# Recognition of acetylglutamate kinase by a nanobody

The target is acetylglutamate kinase from Alphaproteobacteria, possibly a single domain of it.

Target sequence: MNLMTWSDRLAPSLDDFAVLAKQAFDDLPAEFRHLAGEVVIRVDDFPSEEVLDSLGIEDAFELTGLYQGVDLSSRSVLDFGAEPSRVFLYRRPILDEWAERSDVSLGELITHVLVHEIGHHFGLSDDDIHRIEDEA

Starting nanobody, numbered sequentially along the chain: EVQLVESGGGVVQPGGSLRLSCAASGSTVEDYGTAWYRQAPGKQRELVALIFVSGLKLSADSVKGRFTISRVNAKDTVYLQMNSLRPEDTALYYCYMFNEEDGIDYHYWGQGTLVTVSS

All structures and outcomes described here are computed predictions, not measurements.

## Trial 1: L56I + D102N

The binder's L56, in CDR2, packs against R131 and E135 on a target helix, while D102, in CDR3, has no lasting contact. The double mutant is predicted to bind more tightly and becomes the running best.

The pose shifts, and I56 lies against the target's D128, R131 and I132. The binder's Y37 gains a hydrogen bond to target H34, F52 reaches target F32, and S54 replaces K57 in a backbone hydrogen bond to R131. Binder L47 and L58 lose contact with L35 and D128, respectively. Branched isoleucine may fit the helix better, although the effect of N102, still out of contact, cannot be separated.

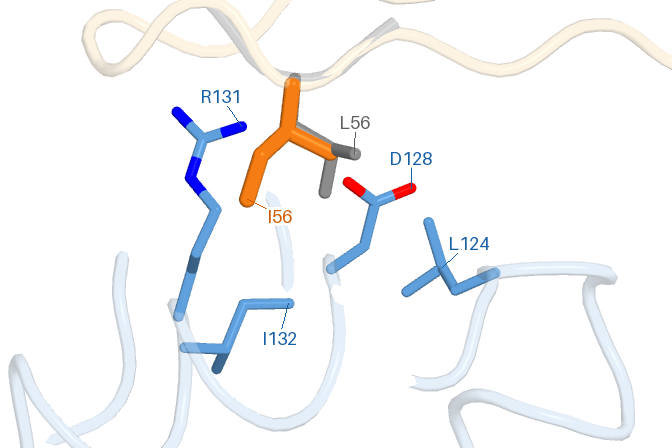
L56I near target L124, D128, R131 and I132, with the old binder laid onto the new pose (old side chain gray, new orange, target residues blue). Only one of the repeated predictions is pictured each time, with dashes for its possible hydrogen bonds; the description keeps to bonds found in a majority of the models.

## Trial 2: L58I + F98L

In CDR2, L58 rests on the target's L35 and L124; in CDR3, F98 lies against E31 and H34. The calculation favors the pair, and both mutations are carried forward.

I58 keeps the same partners, while L98 packs on target A30 and H34. Binder Y96 gains a hydrogen bond to H34, and the salt bridge to target R33 passes from E100 to D105. The smaller leucine may let CDR3 settle against this helix, but either mutation could be responsible.

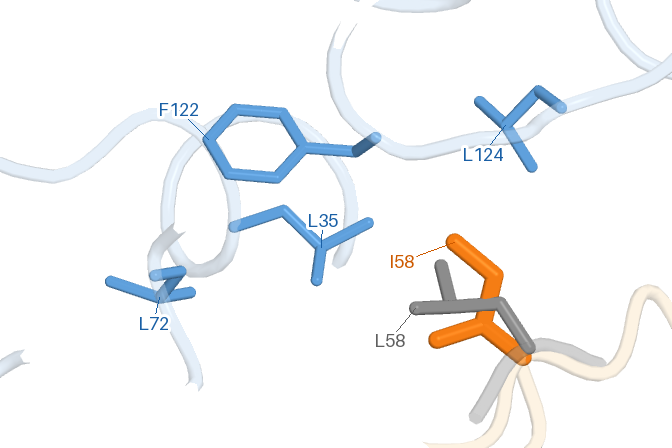
L58I beside target L35, L72, F122 and L124.

## Trial 3: I58W

The binder's I58 touches two target leucines, L35 and L124. Tryptophan is predicted to be helpful here and joins the running best.

W58 retains both leucines, adds packing on target F122 and hydrogen-bonds to that residue's backbone. Elsewhere, binder L50 gains contact with E31, and Y96 loses its hydrogen bond to H34. The indole probably suits this patch because it combines a broad nonpolar face with an NH donor.

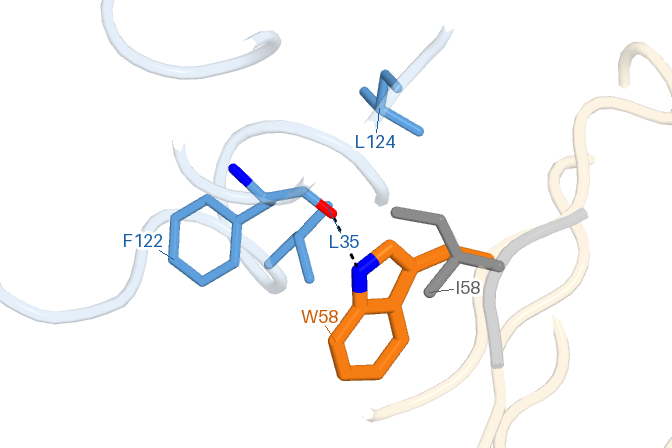
I58W with target L35, F122 and L124.

## Trial 4: I56K + Y96D

The binder's I56 packs on D128, R131 and I132, and Y96, in CDR3, packs on H34. This variant is strongly disfavored by the calculation, so the running best stands.

No reliable pose emerges. Both mutations put charge in place of a packing side chain, which may carry a high desolvation cost.

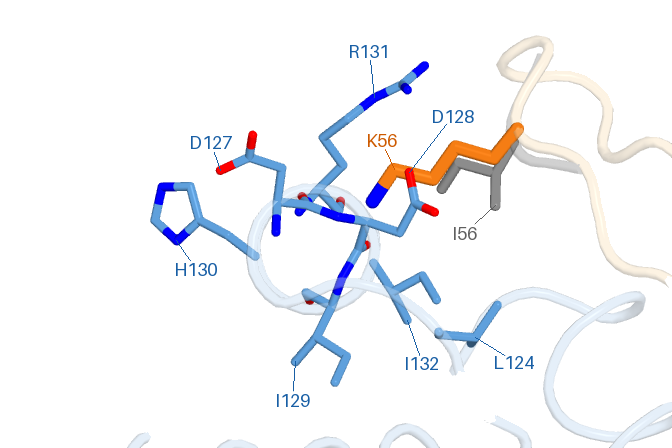
I56K, laid onto the earlier pose, with target L124 and D127 through I132.

## Trial 5: G55K + I56K

G55, in CDR2, only grazes the target's R131, against which I56 packs. With two lysines, the nanobody is predicted to bind much more weakly, and both are dropped.

The complex cannot be modelled with confidence. Repulsion from R131 is plausible, as is the loss of isoleucine's nonpolar contact with I132.

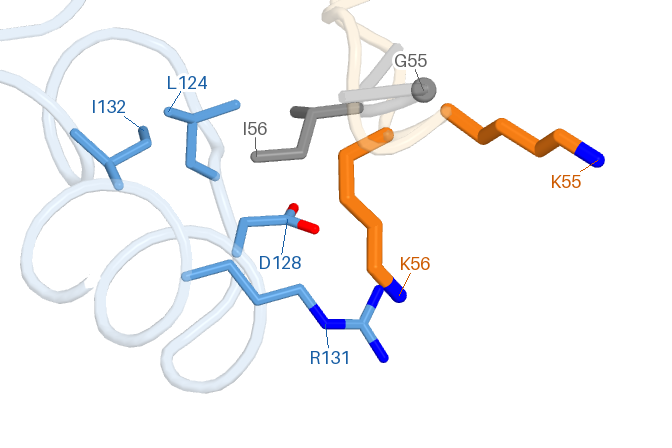
G55K + I56K near target L124, D128, R131 and I132.

## Trial 6: F52R + S54W

In CDR2, F52 sits against the target's E31, F32 and I132, and S54 makes a backbone hydrogen bond to R131. The combination is predicted to be very harmful and is not kept.

The binder has no convincing placement. Arginine could in principle pair with E31, but it would bring charge to two hydrophobic residues. Tryptophan may also crowd the loop.

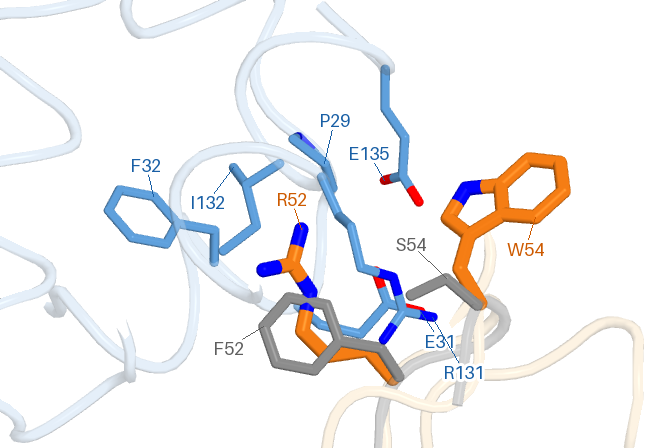
F52R + S54W, laid onto the earlier pose, with target P29, E31, F32, R131, I132 and E135.

## Trial 7: F52I + E100D

The binder's F52 spans target E31, F32 and I132, whereas E100, in CDR3, only brushes A30 and R33. The calculation strongly disfavors the pair, leaving the running best unchanged.

The pose is uncertain. Since E100 makes so little contact, loss of the aromatic ring is the likelier cause, though it is not isolated here.

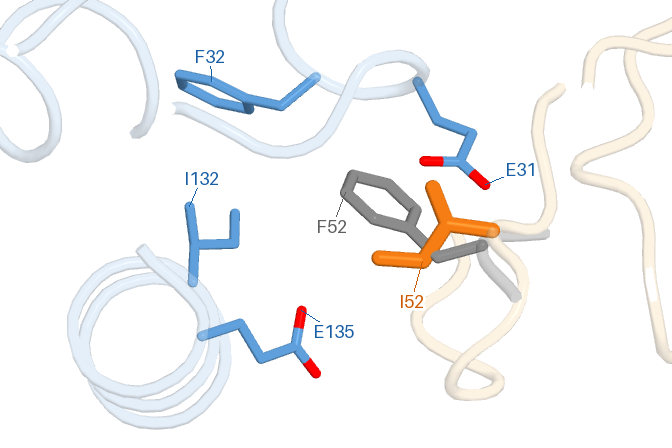
F52I beside target E31, F32, I132 and E135.

## Trial 8: G55A + L98Y

The binder's G55 lies at the edge of R131, and L98 packs on A30, E31 and H34. Much weaker binding is predicted, and neither mutation is retained.

A55 makes no persistent contact, Y98 holds only A30, and the salt bridge from binder D105 to R33 disappears. Tyrosine may be too bulky for leucine's place, while alanine may restrict the CDR2 backbone.

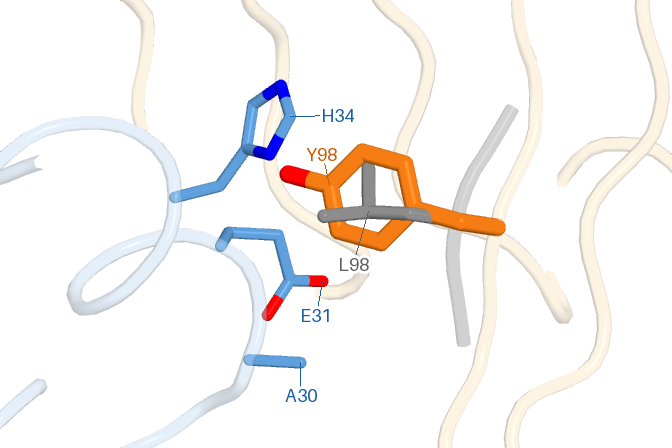
L98Y with target A30, E31 and H34.

## Trial 9: G55T

The binder's G55 makes only glancing contact with R131. Threonine alone is predicted to be very harmful, so glycine stays.

No trustworthy pose is found, which so slight a contact does not explain. Glycine may permit a backbone turn or a close approach that a side chain prevents, consistent with the lysine and alanine variants.

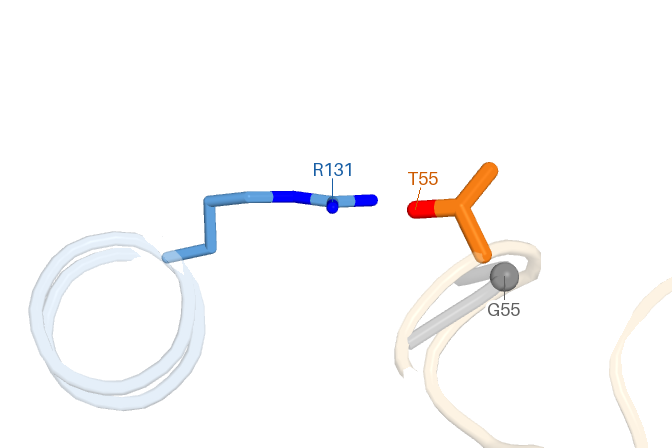
G55T, laid onto the earlier pose, beside target R131.

## Trial 10: S54Y + E100F

The binder's S54 forms a backbone hydrogen bond to R131, and E100 sits loosely by A30 and R33. The variant is heavily disfavored by the calculation and is set aside.

Y54 keeps the hydrogen bond and adds packing on target E135, while F100 packs on R33. These added contacts do not explain the outcome. Covering charged residues with rings, or removing an acid near R33, may cost more than the packing returns.

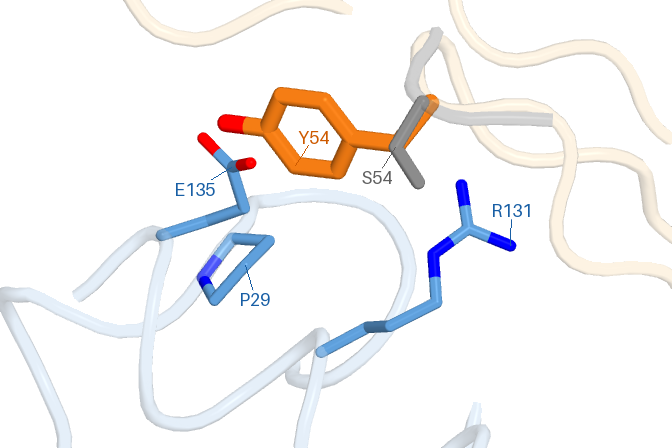
S54Y near target P29, R131 and E135.

## Trial 11: G33E

The binder's G33, in CDR1, lightly touches the target's E31. The mutant is predicted to bind far more weakly and is discarded.

Its placement is unreliable. Glutamate probably adds bulk where there is little room, and sets one negative charge beside another.

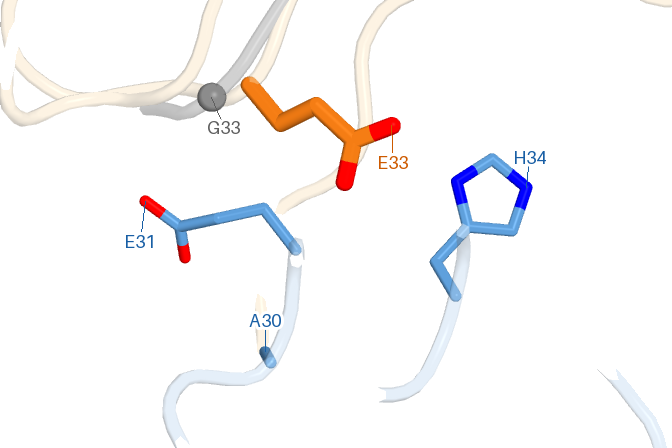
Binder G33E with target A30, E31 and H34.

## Trial 12: S54G + D105S

The binder's S54 has its backbone hydrogen bond to R131, and D105, in CDR3, forms a salt bridge with R33. Together the mutations are predicted to be harmful, and the running best remains.

G54 preserves the backbone bond, but S105 has no stable partner. The missing charge pair is the simplest explanation, although glycine could also loosen CDR2.

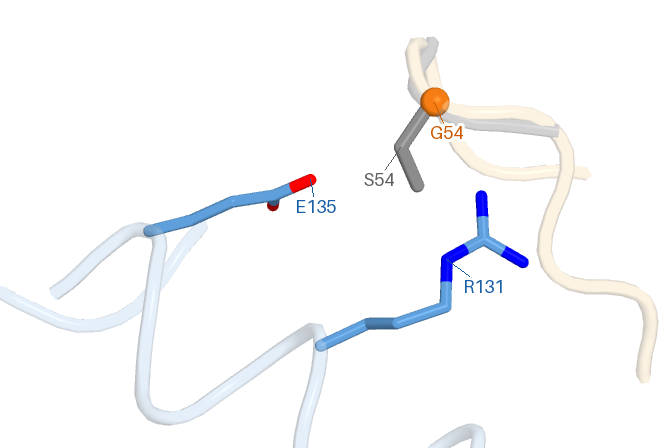
S54G beside target R131 and E135.

## Trial 13: W58M + E100Y

The binder's W58 packs on L35, F122 and L124 and hydrogen-bonds to the F122 backbone; E100 just reaches A30 and R33. The calculation disfavors this pair by a wide margin, and it is not adopted.

M58 touches only L35, and Y100 remains peripheral. Methionine offers neither the indole's breadth nor its donor, a likely reason that agrees with trial 3.

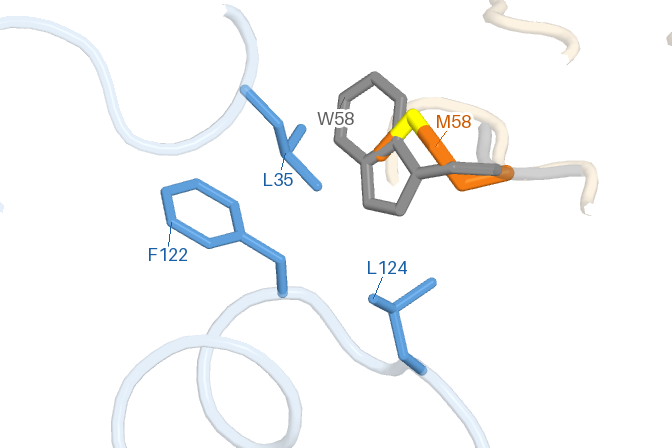
W58M with target L35, F122 and L124.

## Trial 14: F52L

The ring of binder F52 contacts target E31, F32 and I132. With leucine, the nanobody is predicted to bind much more weakly, so phenylalanine is retained.

This single mutation leaves no dependable pose. Hydrophobicity alone seems insufficient: as the isoleucine and arginine variants also suggest, a flat ring may be needed to span the two target helices.

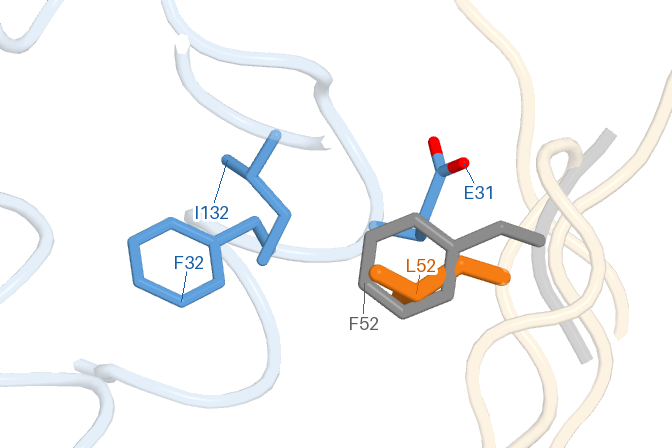
F52L beside target E31, F32 and I132.

## Trial 15: F52L + G55I

The binder's F52 packs on target E31, F32 and I132, while G55 skims R131. The pair is predicted to be severely harmful and is left behind.

Again the pose is unresolved. F52L does this on its own, so the result says little about G55I, except that it provides no rescue.

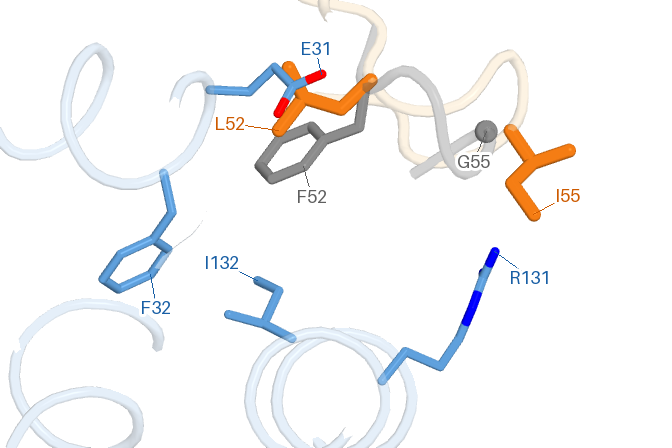
F52L + G55I, laid onto the earlier pose, with target E31, F32, R131 and I132.

## Trial 16: Y32F

The binder's Y32, in CDR1, has marginal contact with target E31. The mutation is predicted to be harmless but brings no clear gain, so the running best is unchanged.

The phenylalanine makes the same faint contact, suggesting that the hydroxyl contributes little.

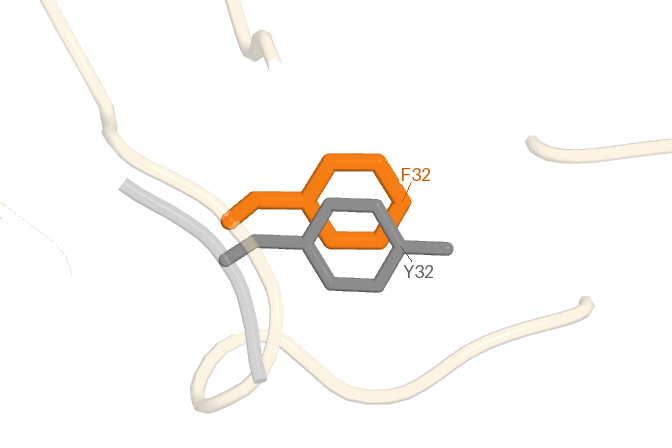
Binder Y32F, with no target residue close enough to draw.

## Trial 17: L50I + I56M

In CDR2, L50 packs on the target's E31, and I56 on D128, R131 and I132. The calculation strongly disfavors the combination, which is not carried forward.

I50 adds target L35 and M56 adds L124, but binder F52 loses I132. The new side chains may displace that ring, and flexible methionine may cost more to hold in place. Neither mutation can be singled out.

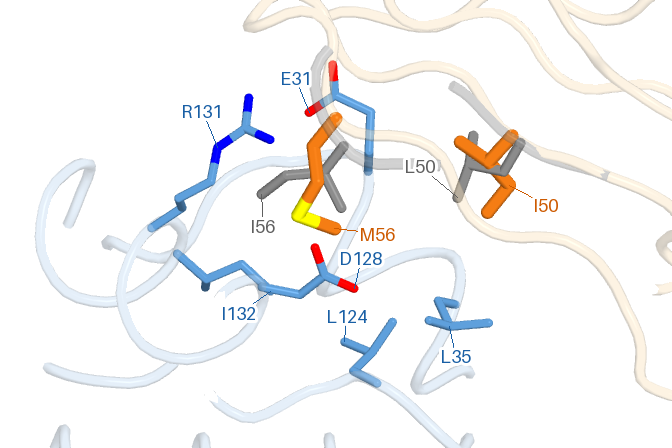
L50I + I56M with target E31, L35, L124, D128, R131 and I132.

## What the target wants from a binder

The best design comes from trial 3 and carries L56I + L58W + F98L + D102N. It has a confidently modelled interface and is predicted to bind much more tightly than the starting nanobody.

Final sequence: EVQLVESGGGVVQPGGSLRLSCAASGSTVEDYGTAWYRQAPGKQRELVALIFVSGIKWSADSVKGRFTISRVNAKDTVYLQMNSLRPEDTALYYCYMLNEENGIDYHYWGQGTLVTVSS

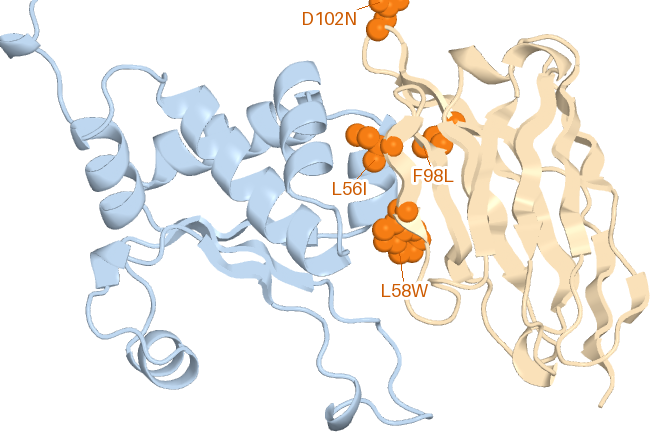
The final complex, with the target pale blue, the binder pale orange and side chains that differ from the start as orange spheres.

The predictions favor a CDR2 with closely fitted nonpolar side chains. The clearest preferences are phenylalanine at 52, against target E31, F32 and I132, and tryptophan at 58, covering L35, F122 and L124 while donating a hydrogen bond. Isoleucine at 56 and leucine at 50 complete this packing, though both were tested only in paired mutations. Backbone hydrogen bonds join binder V53 to E31 and S54 to R131.

Along the target's A30 to H34 stretch, the favored design packs with L98 and Y96, hydrogen-bonds to H34 through framework Y37, and pairs an acid at 105 with R33.

The calculations argue for keeping the binder's glycines at 33 and 55 and against aliphatic replacements at 52. Variants with charge at 52, 56 or 96, or new rings at 54 and 100, are also disfavored, although those mutations always came in pairs. Extra contacts alone do not ensure tighter predicted binding.